# Mutating a nanobody against Gar1

The target was the H/ACA RNA-protein complex protein Gar1 from Methanomassiliicoccales.

Target sequence: MPYGLVVLVEYLGVVETVSGEGRFVVKAESTPNVNDQIFNEKGTTIGIVKRIFGPVEGPYVTVSSQNGPVSGDLIGKKVFFRGESKHGKDKRRH

Starting nanobody, numbered sequentially: QVQLVESGGGMVQPGGSLRLSCAASGFTLSSYDMAWVRRAPGKGPEWVSTIMYDDGATYYADSVKGRFTISRDNAKNTLYLQMNSLKPEDTALYYCARPDDNTTRGLVGDMAYWGQGTQVTVSS

This is the structural model for those sequences.
Amino acid sequence: MPYGLVVLVEYLGVVETVSGEGRFVVKAESTPNVNDQIFNEKGTTIGIVKRIFGPVEGPYVTVSSQNGPVSGDLIGKKVFFRGESKHGKDKRRH
Amino acid sequence: QVQLVESGGGMVQPGGSLRLSCAASGFTLSSYDMAWVRRAPGKGPEWVSTIMYDDGATYYADSVKGRFTISRDNAKNTLYLQMNSLKPEDTALYYCARPDDNTTRGLVGDMAYWGQGTQVTVSS
Repeated sequence: MPYGLVVLVEYLGVVETVSGEGRFVVKAESTPNVNDQIFNEKGTTIGIVKRIFGPVEGPYVTVSSQNGPVSGDLIGKKVFFRGESKHGKDKRRH
Repeated sequence: QVQLVESGGGMVQPGGSLRLSCAASGFTLSSYDMAWVRRAPGKGPEWVSTIMYDDGATYYADSVKGRFTISRDNAKNTLYLQMNSLKPEDTALYYCARPDDNTTRGLVGDMAYWGQGTQVTVSS
């Protein structure tokens, strides 16, 4: 499947910190759903959303890496998610 | 029954310090992401800080970063907020808050349990 068919990715935000055990935290511009896949600028899947917290406008999003340890080089990089997956979940609170 | 009881607020001069406490009962505090949220007069709730249940990582609003420290004492089932270098704009009613379950969502709108709050007043 060409990665171009996932052109519906939405900008999430910039990686602010890397924490141990293969996690990183994004200072987000939009609010994803838990378990959404996270992509780098090249469209490569780099993790899954685990937690969403902080301010309503600019939440922090904790992402669990799918590929083990996370390099500090990720800090400052833009990351993306699939906005399409939001349609079914906005109606319920957890 | 889940209860959260804040204490430690008061009046303090700019530059001063306060330590807020939040005594939790009816649940194990270290099983949930816990937050401090404040409400200034005439304003909506503002997230201040979160401590993550699993690894204890801490996060802060930009307005308090470097001045406030969230912590917990699991043996006492108590959450703390150490507030240093207080400013008049820190004047607010401070709440500790817990989400509905030990969940992945912890925005202010996702909080299910709140204390009554403790007033912090920073006046010159």

Every structure and binding outcome described here was computed, and none was measured in an experiment.

## Trial 1: D33S

The predicted effect of D33S in the binder's CDR1 was neutral, so the starting design stayed. Aspartate had formed a salt bridge with target R51, whereas serine made a hydrogen bond to it. A new salt bridge between binder D62 and target K27 may have helped offset the lost charge pairing.

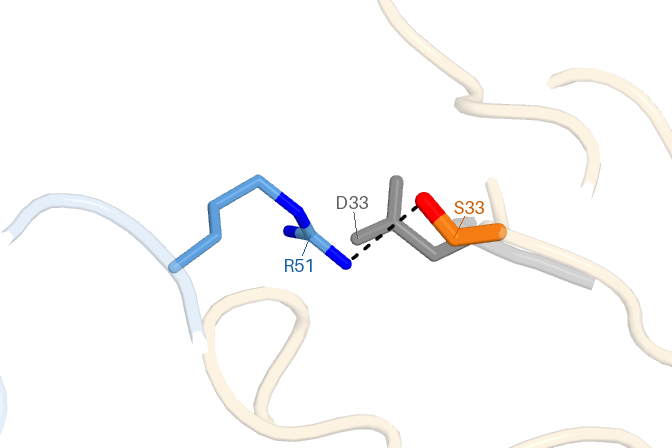
D33S beside target R51, with the old side chain gray, the new one orange and the target blue. Dashes in these pictures mark polar contacts in a single prediction; a bond that most other predictions lack is treated as absent in the text.

## Trial 2: D55Y

D55Y, in CDR2, was computed to be neutral and was not kept. A salt bridge with target R23 gave way to a tyrosine that hydrogen-bonded to R23 and lay against target S19, E21 and R23. Broader contact apparently made an even trade for charge.

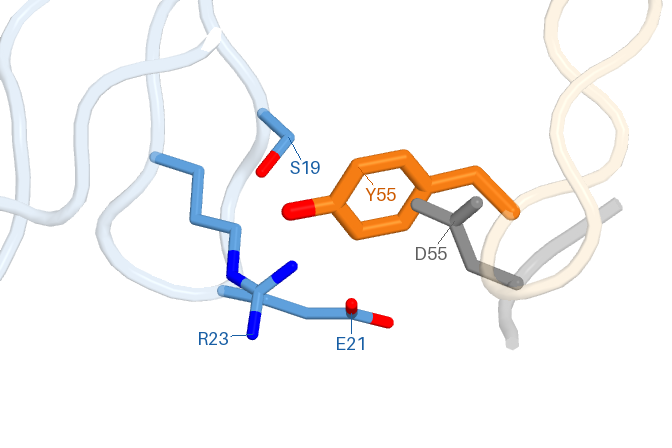
D55Y with target S19, E21 and R23.

## Trial 3: T104F

T104F, in CDR3, made no predicted difference and was set aside. Phenylalanine added contact with target V34, while the backbone hydrogen bond to target I52 persisted. Extra hydrophobic surface seemed to count for little here.

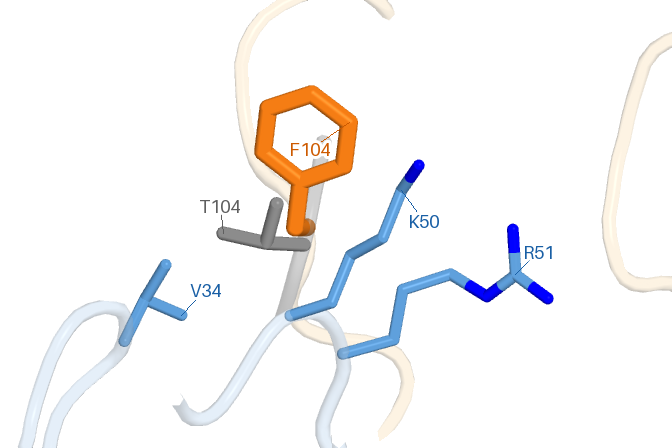
T104F near target V34, K50 and R51.

## Trial 4: R105L

For R105L, the next position in CDR3, the predicted effect was neutral, and arginine stayed. It had only grazed target T31, P32, V34 and I52. Leucine settled against I52, a reasonable hydrophobic match that brought no evident benefit.

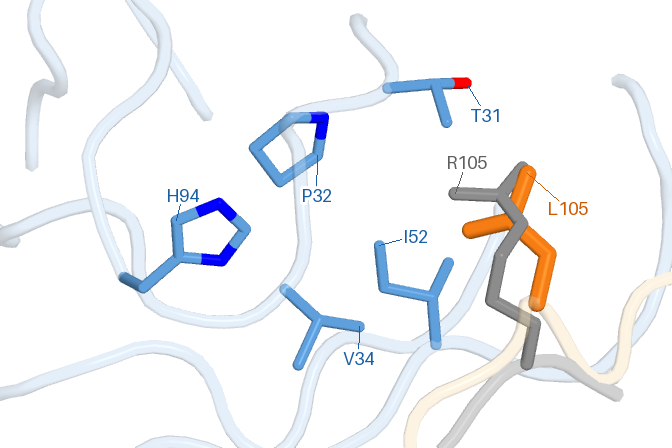
R105L among target T31, P32, V34, I52 and H94.

## Trial 5: G106W

The CDR3 mutation G106W was computed to be unfavorable and was dropped. The backbone hydrogen bond to target I52 survived, and binder D33 gained packing against target R51, so the contacts did not explain the result. The large, rigid indole may have been hard for the loop to accommodate.

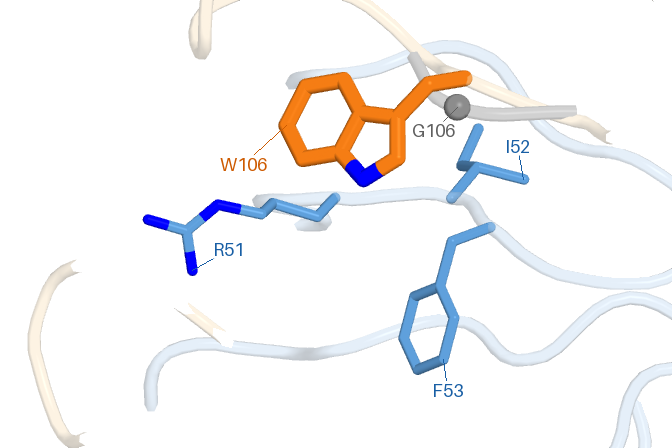
G106W alongside target R51, I52 and F53.

## Trial 6: M52F

M52F, in CDR2, had a positive predicted effect and gave the best design so far. Methionine had rested against target R51 and F53; phenylalanine kept those contacts and also reached target T62. A flat aromatic ring plausibly covered this patch of strands better than a flexible chain.

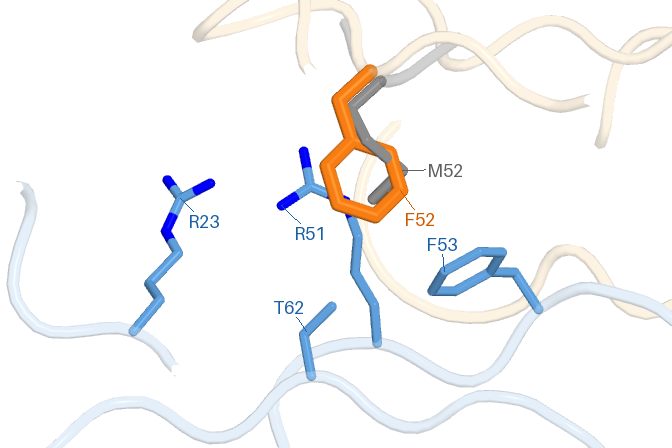
M52F with target R23, R51, F53 and T62.

## Trial 7: G109D

Added to the M52F design, G109D in CDR3 was computed to be favorable and was carried forward. Glycine had scarcely reached V56, in a target loop, while aspartate sat against it. Valine offers no charge to pair with, so the gain may have come from added contact or a steadier CDR3.

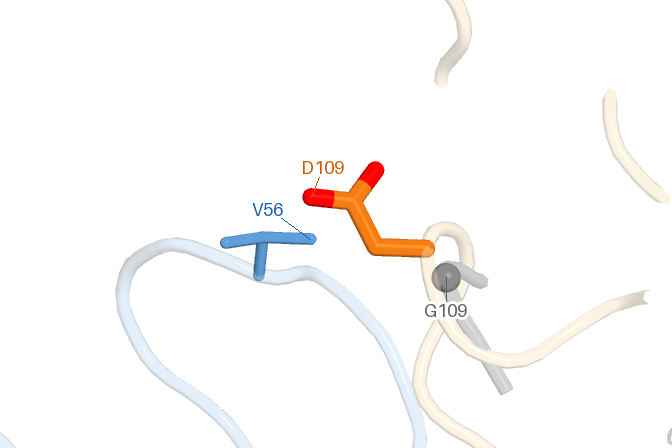
G109D next to target V56.

## Trial 8: T104S

The predicted effect of T104S in CDR3 was neutral, and threonine remained. In the best design so far, binder T104 touched target V34 and K50 and made a backbone hydrogen bond to target I52. Serine held no lasting contact, suggesting that these interactions were dispensable.

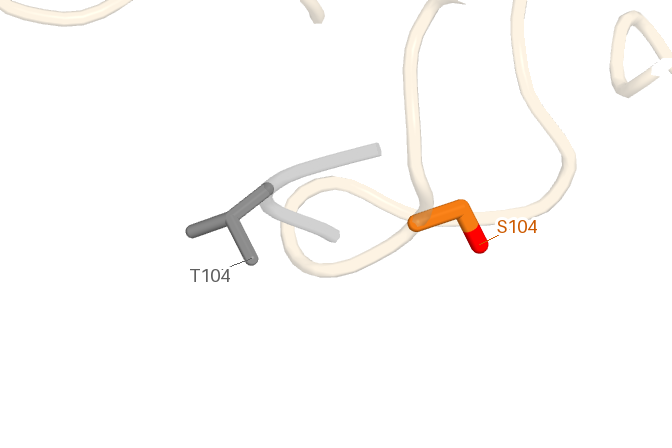
T104S, with the old binder laid onto the new pose and no target residue close enough to draw.

## Trial 9: Y59G

Y59G removed a CDR2 side chain, and its predicted effect was negative. Tyrosine had covered target V25 and F53, whereas glycine only brushed F53, and binder F52 lost contact with target T62. Uncovering this hydrophobic patch was the likely cost, and tyrosine stayed.

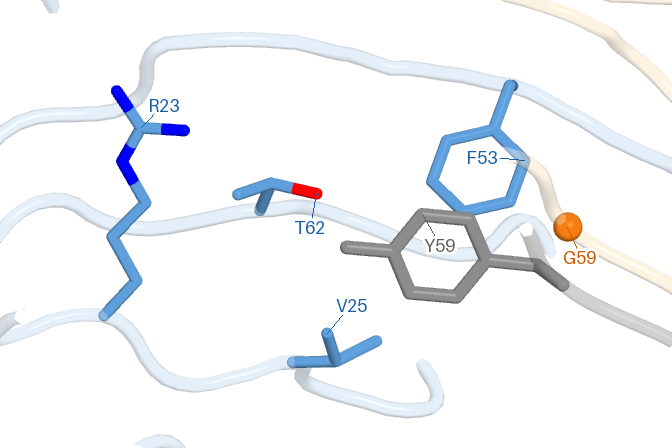
Y59G near target R23, V25, F53 and T62.

## Trial 10: V108N

V108N, in CDR3, was computed to be unfavorable and was discarded. Either residue made a backbone hydrogen bond to target G54. Nearby, binder R105 gained contact with target I52 as binder T104 lost its backbone bond to it. That bond had seemed expendable in trial 8, so polar asparagine may instead have supported the loop's shape less well than branched valine.

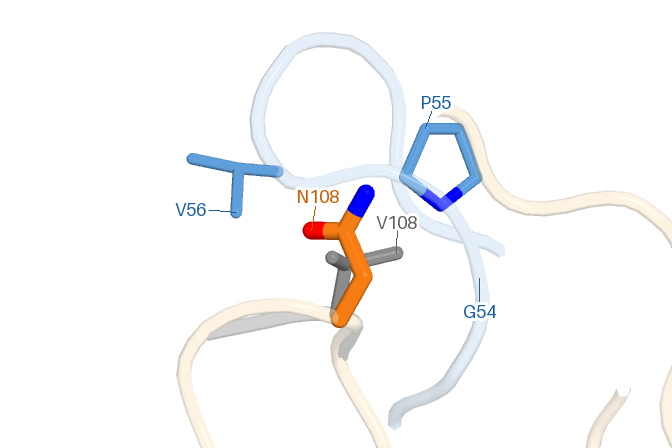
V108N beside target G54, P55 and V56.

## Trial 11: D33W

In CDR1, D33W had a negative predicted effect and was not retained. Tryptophan leaned on target R51 in place of the salt bridge, and binder D55 picked up a bridge to that arginine. Binder T50 and F52 lost contact with target F53 and T62, respectively, and binder G106 lost a backbone bond to target G54. Since serine had been tolerated, bulk was a likelier cause than lost charge.

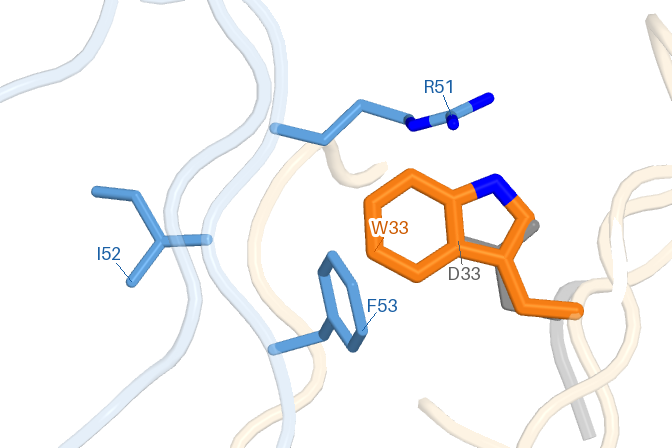
D33W with target R51, I52 and F53.

## Trial 12: R105L

Tried with M52F and G109D in place, R105L was again computed to be neutral and was left out. Leucine turned a glancing CDR3 contact with target I52 into closer packing. Meanwhile, binder T104 lost its backbone bond to I52 and binder L107 lost contact with target P59, perhaps cancelling any gain.

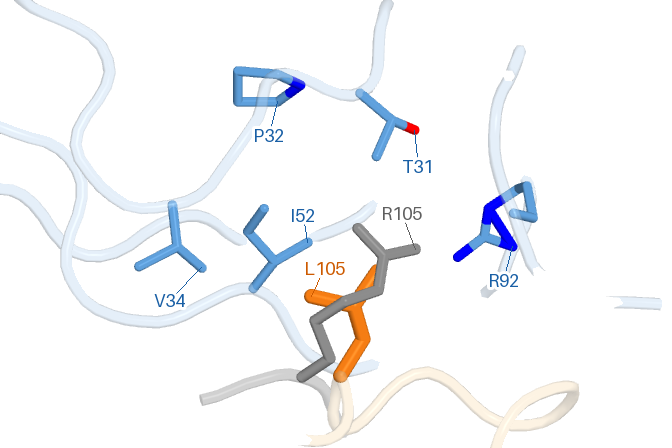
R105L amid target T31, P32, V34, I52 and R92.

## Trial 13: D109L

The predicted effect of D109L in CDR3 was negative, so aspartate stayed. Leucine might seem the natural partner for target V56, yet it made no stable target contact where aspartate had touched that valine. Together with the glycine result, this suggested that actually reaching V56 mattered more than hydrophobicity.

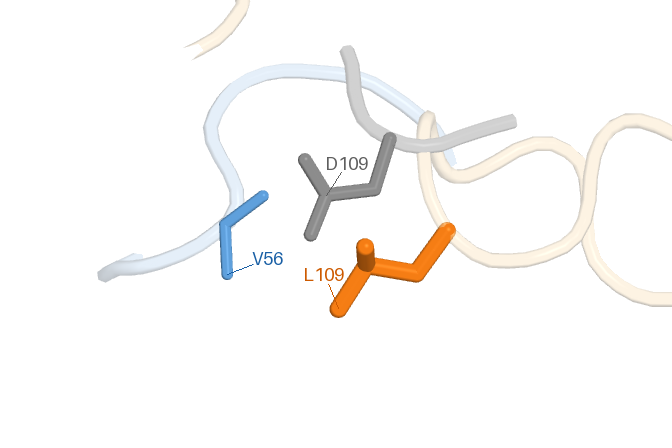
D109L and target V56.

## Trial 14: T50M

T50M, in CDR2, was computed to be unfavorable and went no further. Methionine contacted target F53 as threonine had, but binder F52 parted from target T62, and binder L107 from target P59. The longer side chain may have nudged its neighbors out of place.

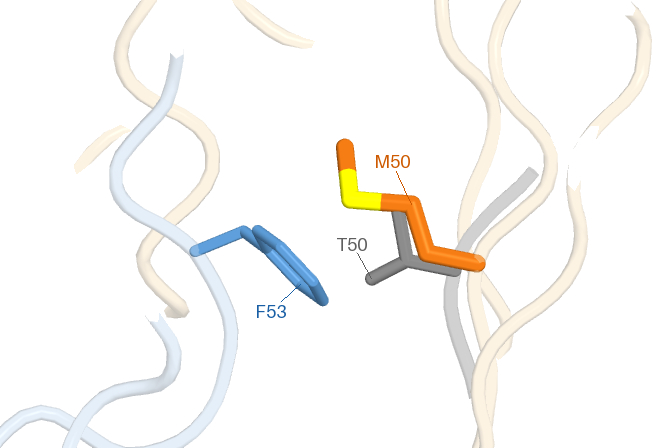
T50M beside target F53.

## Trial 15: G106M

G106M in CDR3 had a neutral predicted effect, leaving glycine in place. Methionine lay against target R51 and F53 and preserved the backbone hydrogen bond to target I52, but not the one to target G54. Its flexibility may explain why it was tolerated where tryptophan was not.

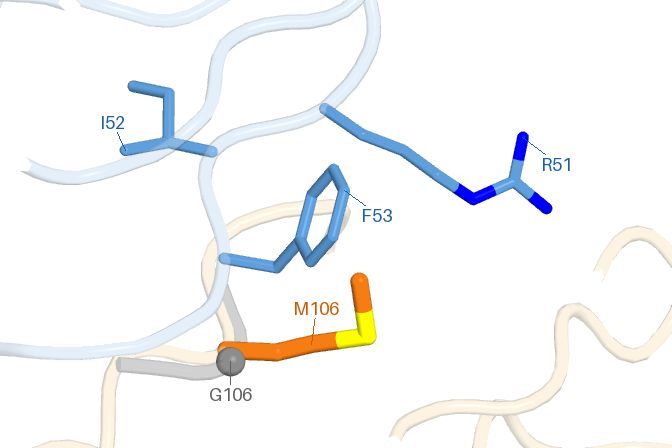
G106M near target R51, I52 and F53.

## Trial 16: T104G

T104G, in CDR3, was computed to be favorable and joined M52F and G109D in the best design so far. Glycine gave up threonine's contacts with target V34 and K50 but kept the backbone bond to target I52, while binder D33 gained packing against target R51. As phenylalanine and serine had both been neutral, glycine's backbone freedom may have let the loop sit more comfortably.

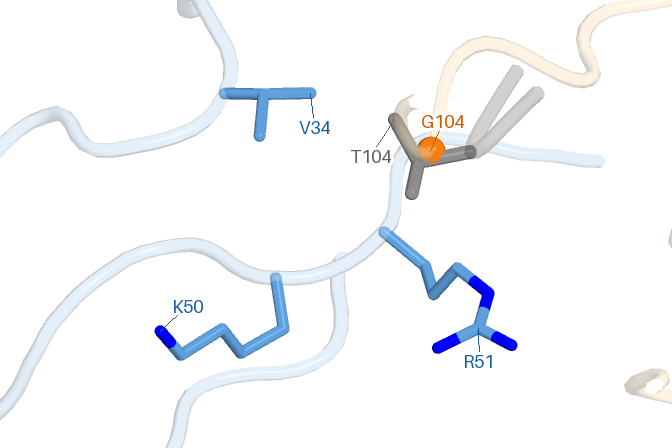
T104G with target V34, K50 and R51.

## Trial 17: F52W

Enlarging the CDR2 ring with F52W had a negative predicted effect, and phenylalanine was kept. Tryptophan still met target R51 and F53 but, like the original methionine, missed target T62. Shape appeared to matter more than size.

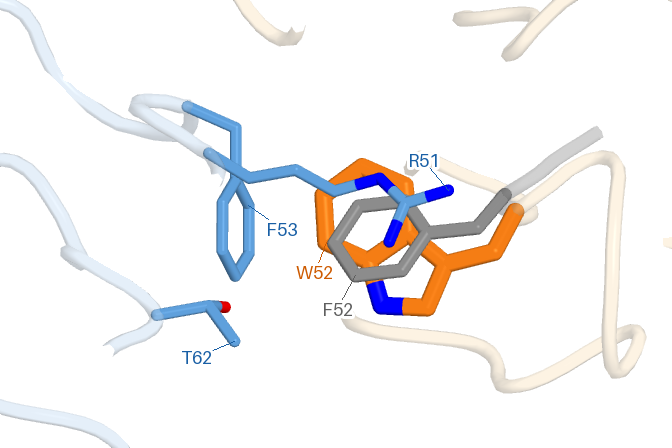
F52W alongside target R51, F53 and T62.

## The final design: M52F, T104G and G109D

The best design overall carried these three mutations. It was computed to be far more favorable than the start, and its interface was predicted with confidence.

Final sequence: QVQLVESGGGMVQPGGSLRLSCAASGFTLSSYDMAWVRRAPGKGPEWVSTIFYDDGATYYADSVKGRFTISRDNAKNTLYLQMNSLKPEDTALYYCARPDDNTGRGLVDDMAYWGQGTQVTVSS

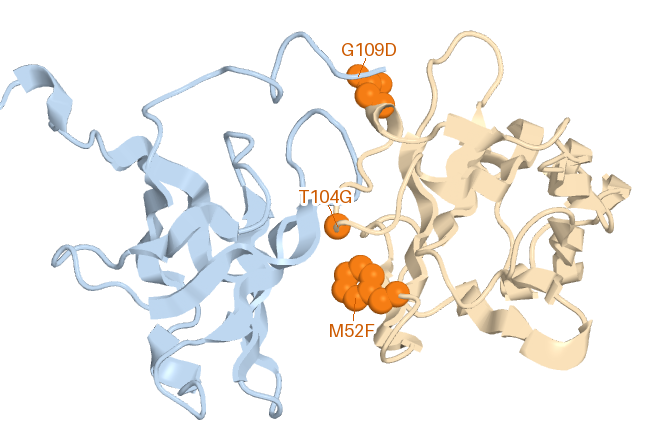
The whole final complex, with the target pale blue, the binder pale orange and the side chains that differ from the start as orange spheres.

## What Gar1 wants from a binder

The predictions favored a closely fitted hydrophobic cover over target F53, supplied by binder W47 in the framework, T50, F52 and Y59 in CDR2, and L107 in CDR3. Among the residues tried, they preferred compact threonine at 50, tyrosine at 59 and phenylalanine at 52, where the ring also reached target T62.

Acidic binder residues met the target's arginines, with D33 and D54 pairing with R51 and D55 with R23. Hydrogen-bonding replacements, serine at 33 or tyrosine at 55, did about as well. Binder D62 ended up near the like-charged target E16, a possible repulsion that no trial tested.

CDR3 relied heavily on its backbone, with binder G104, G106 and V108 hydrogen-bonding along target I52 and G54. Here the predictions favored glycine at 104, valine at 108 and an aspartate at 109 that reached target V56. They tolerated leucine at 105 and methionine at 106.

The changes to avoid, by these predictions, were tryptophan at binder positions 33, 52 or 106, methionine at 50, glycine at 59, asparagine at 108 and leucine at 109. More bulk or more contact alone did not reliably improve predicted binding.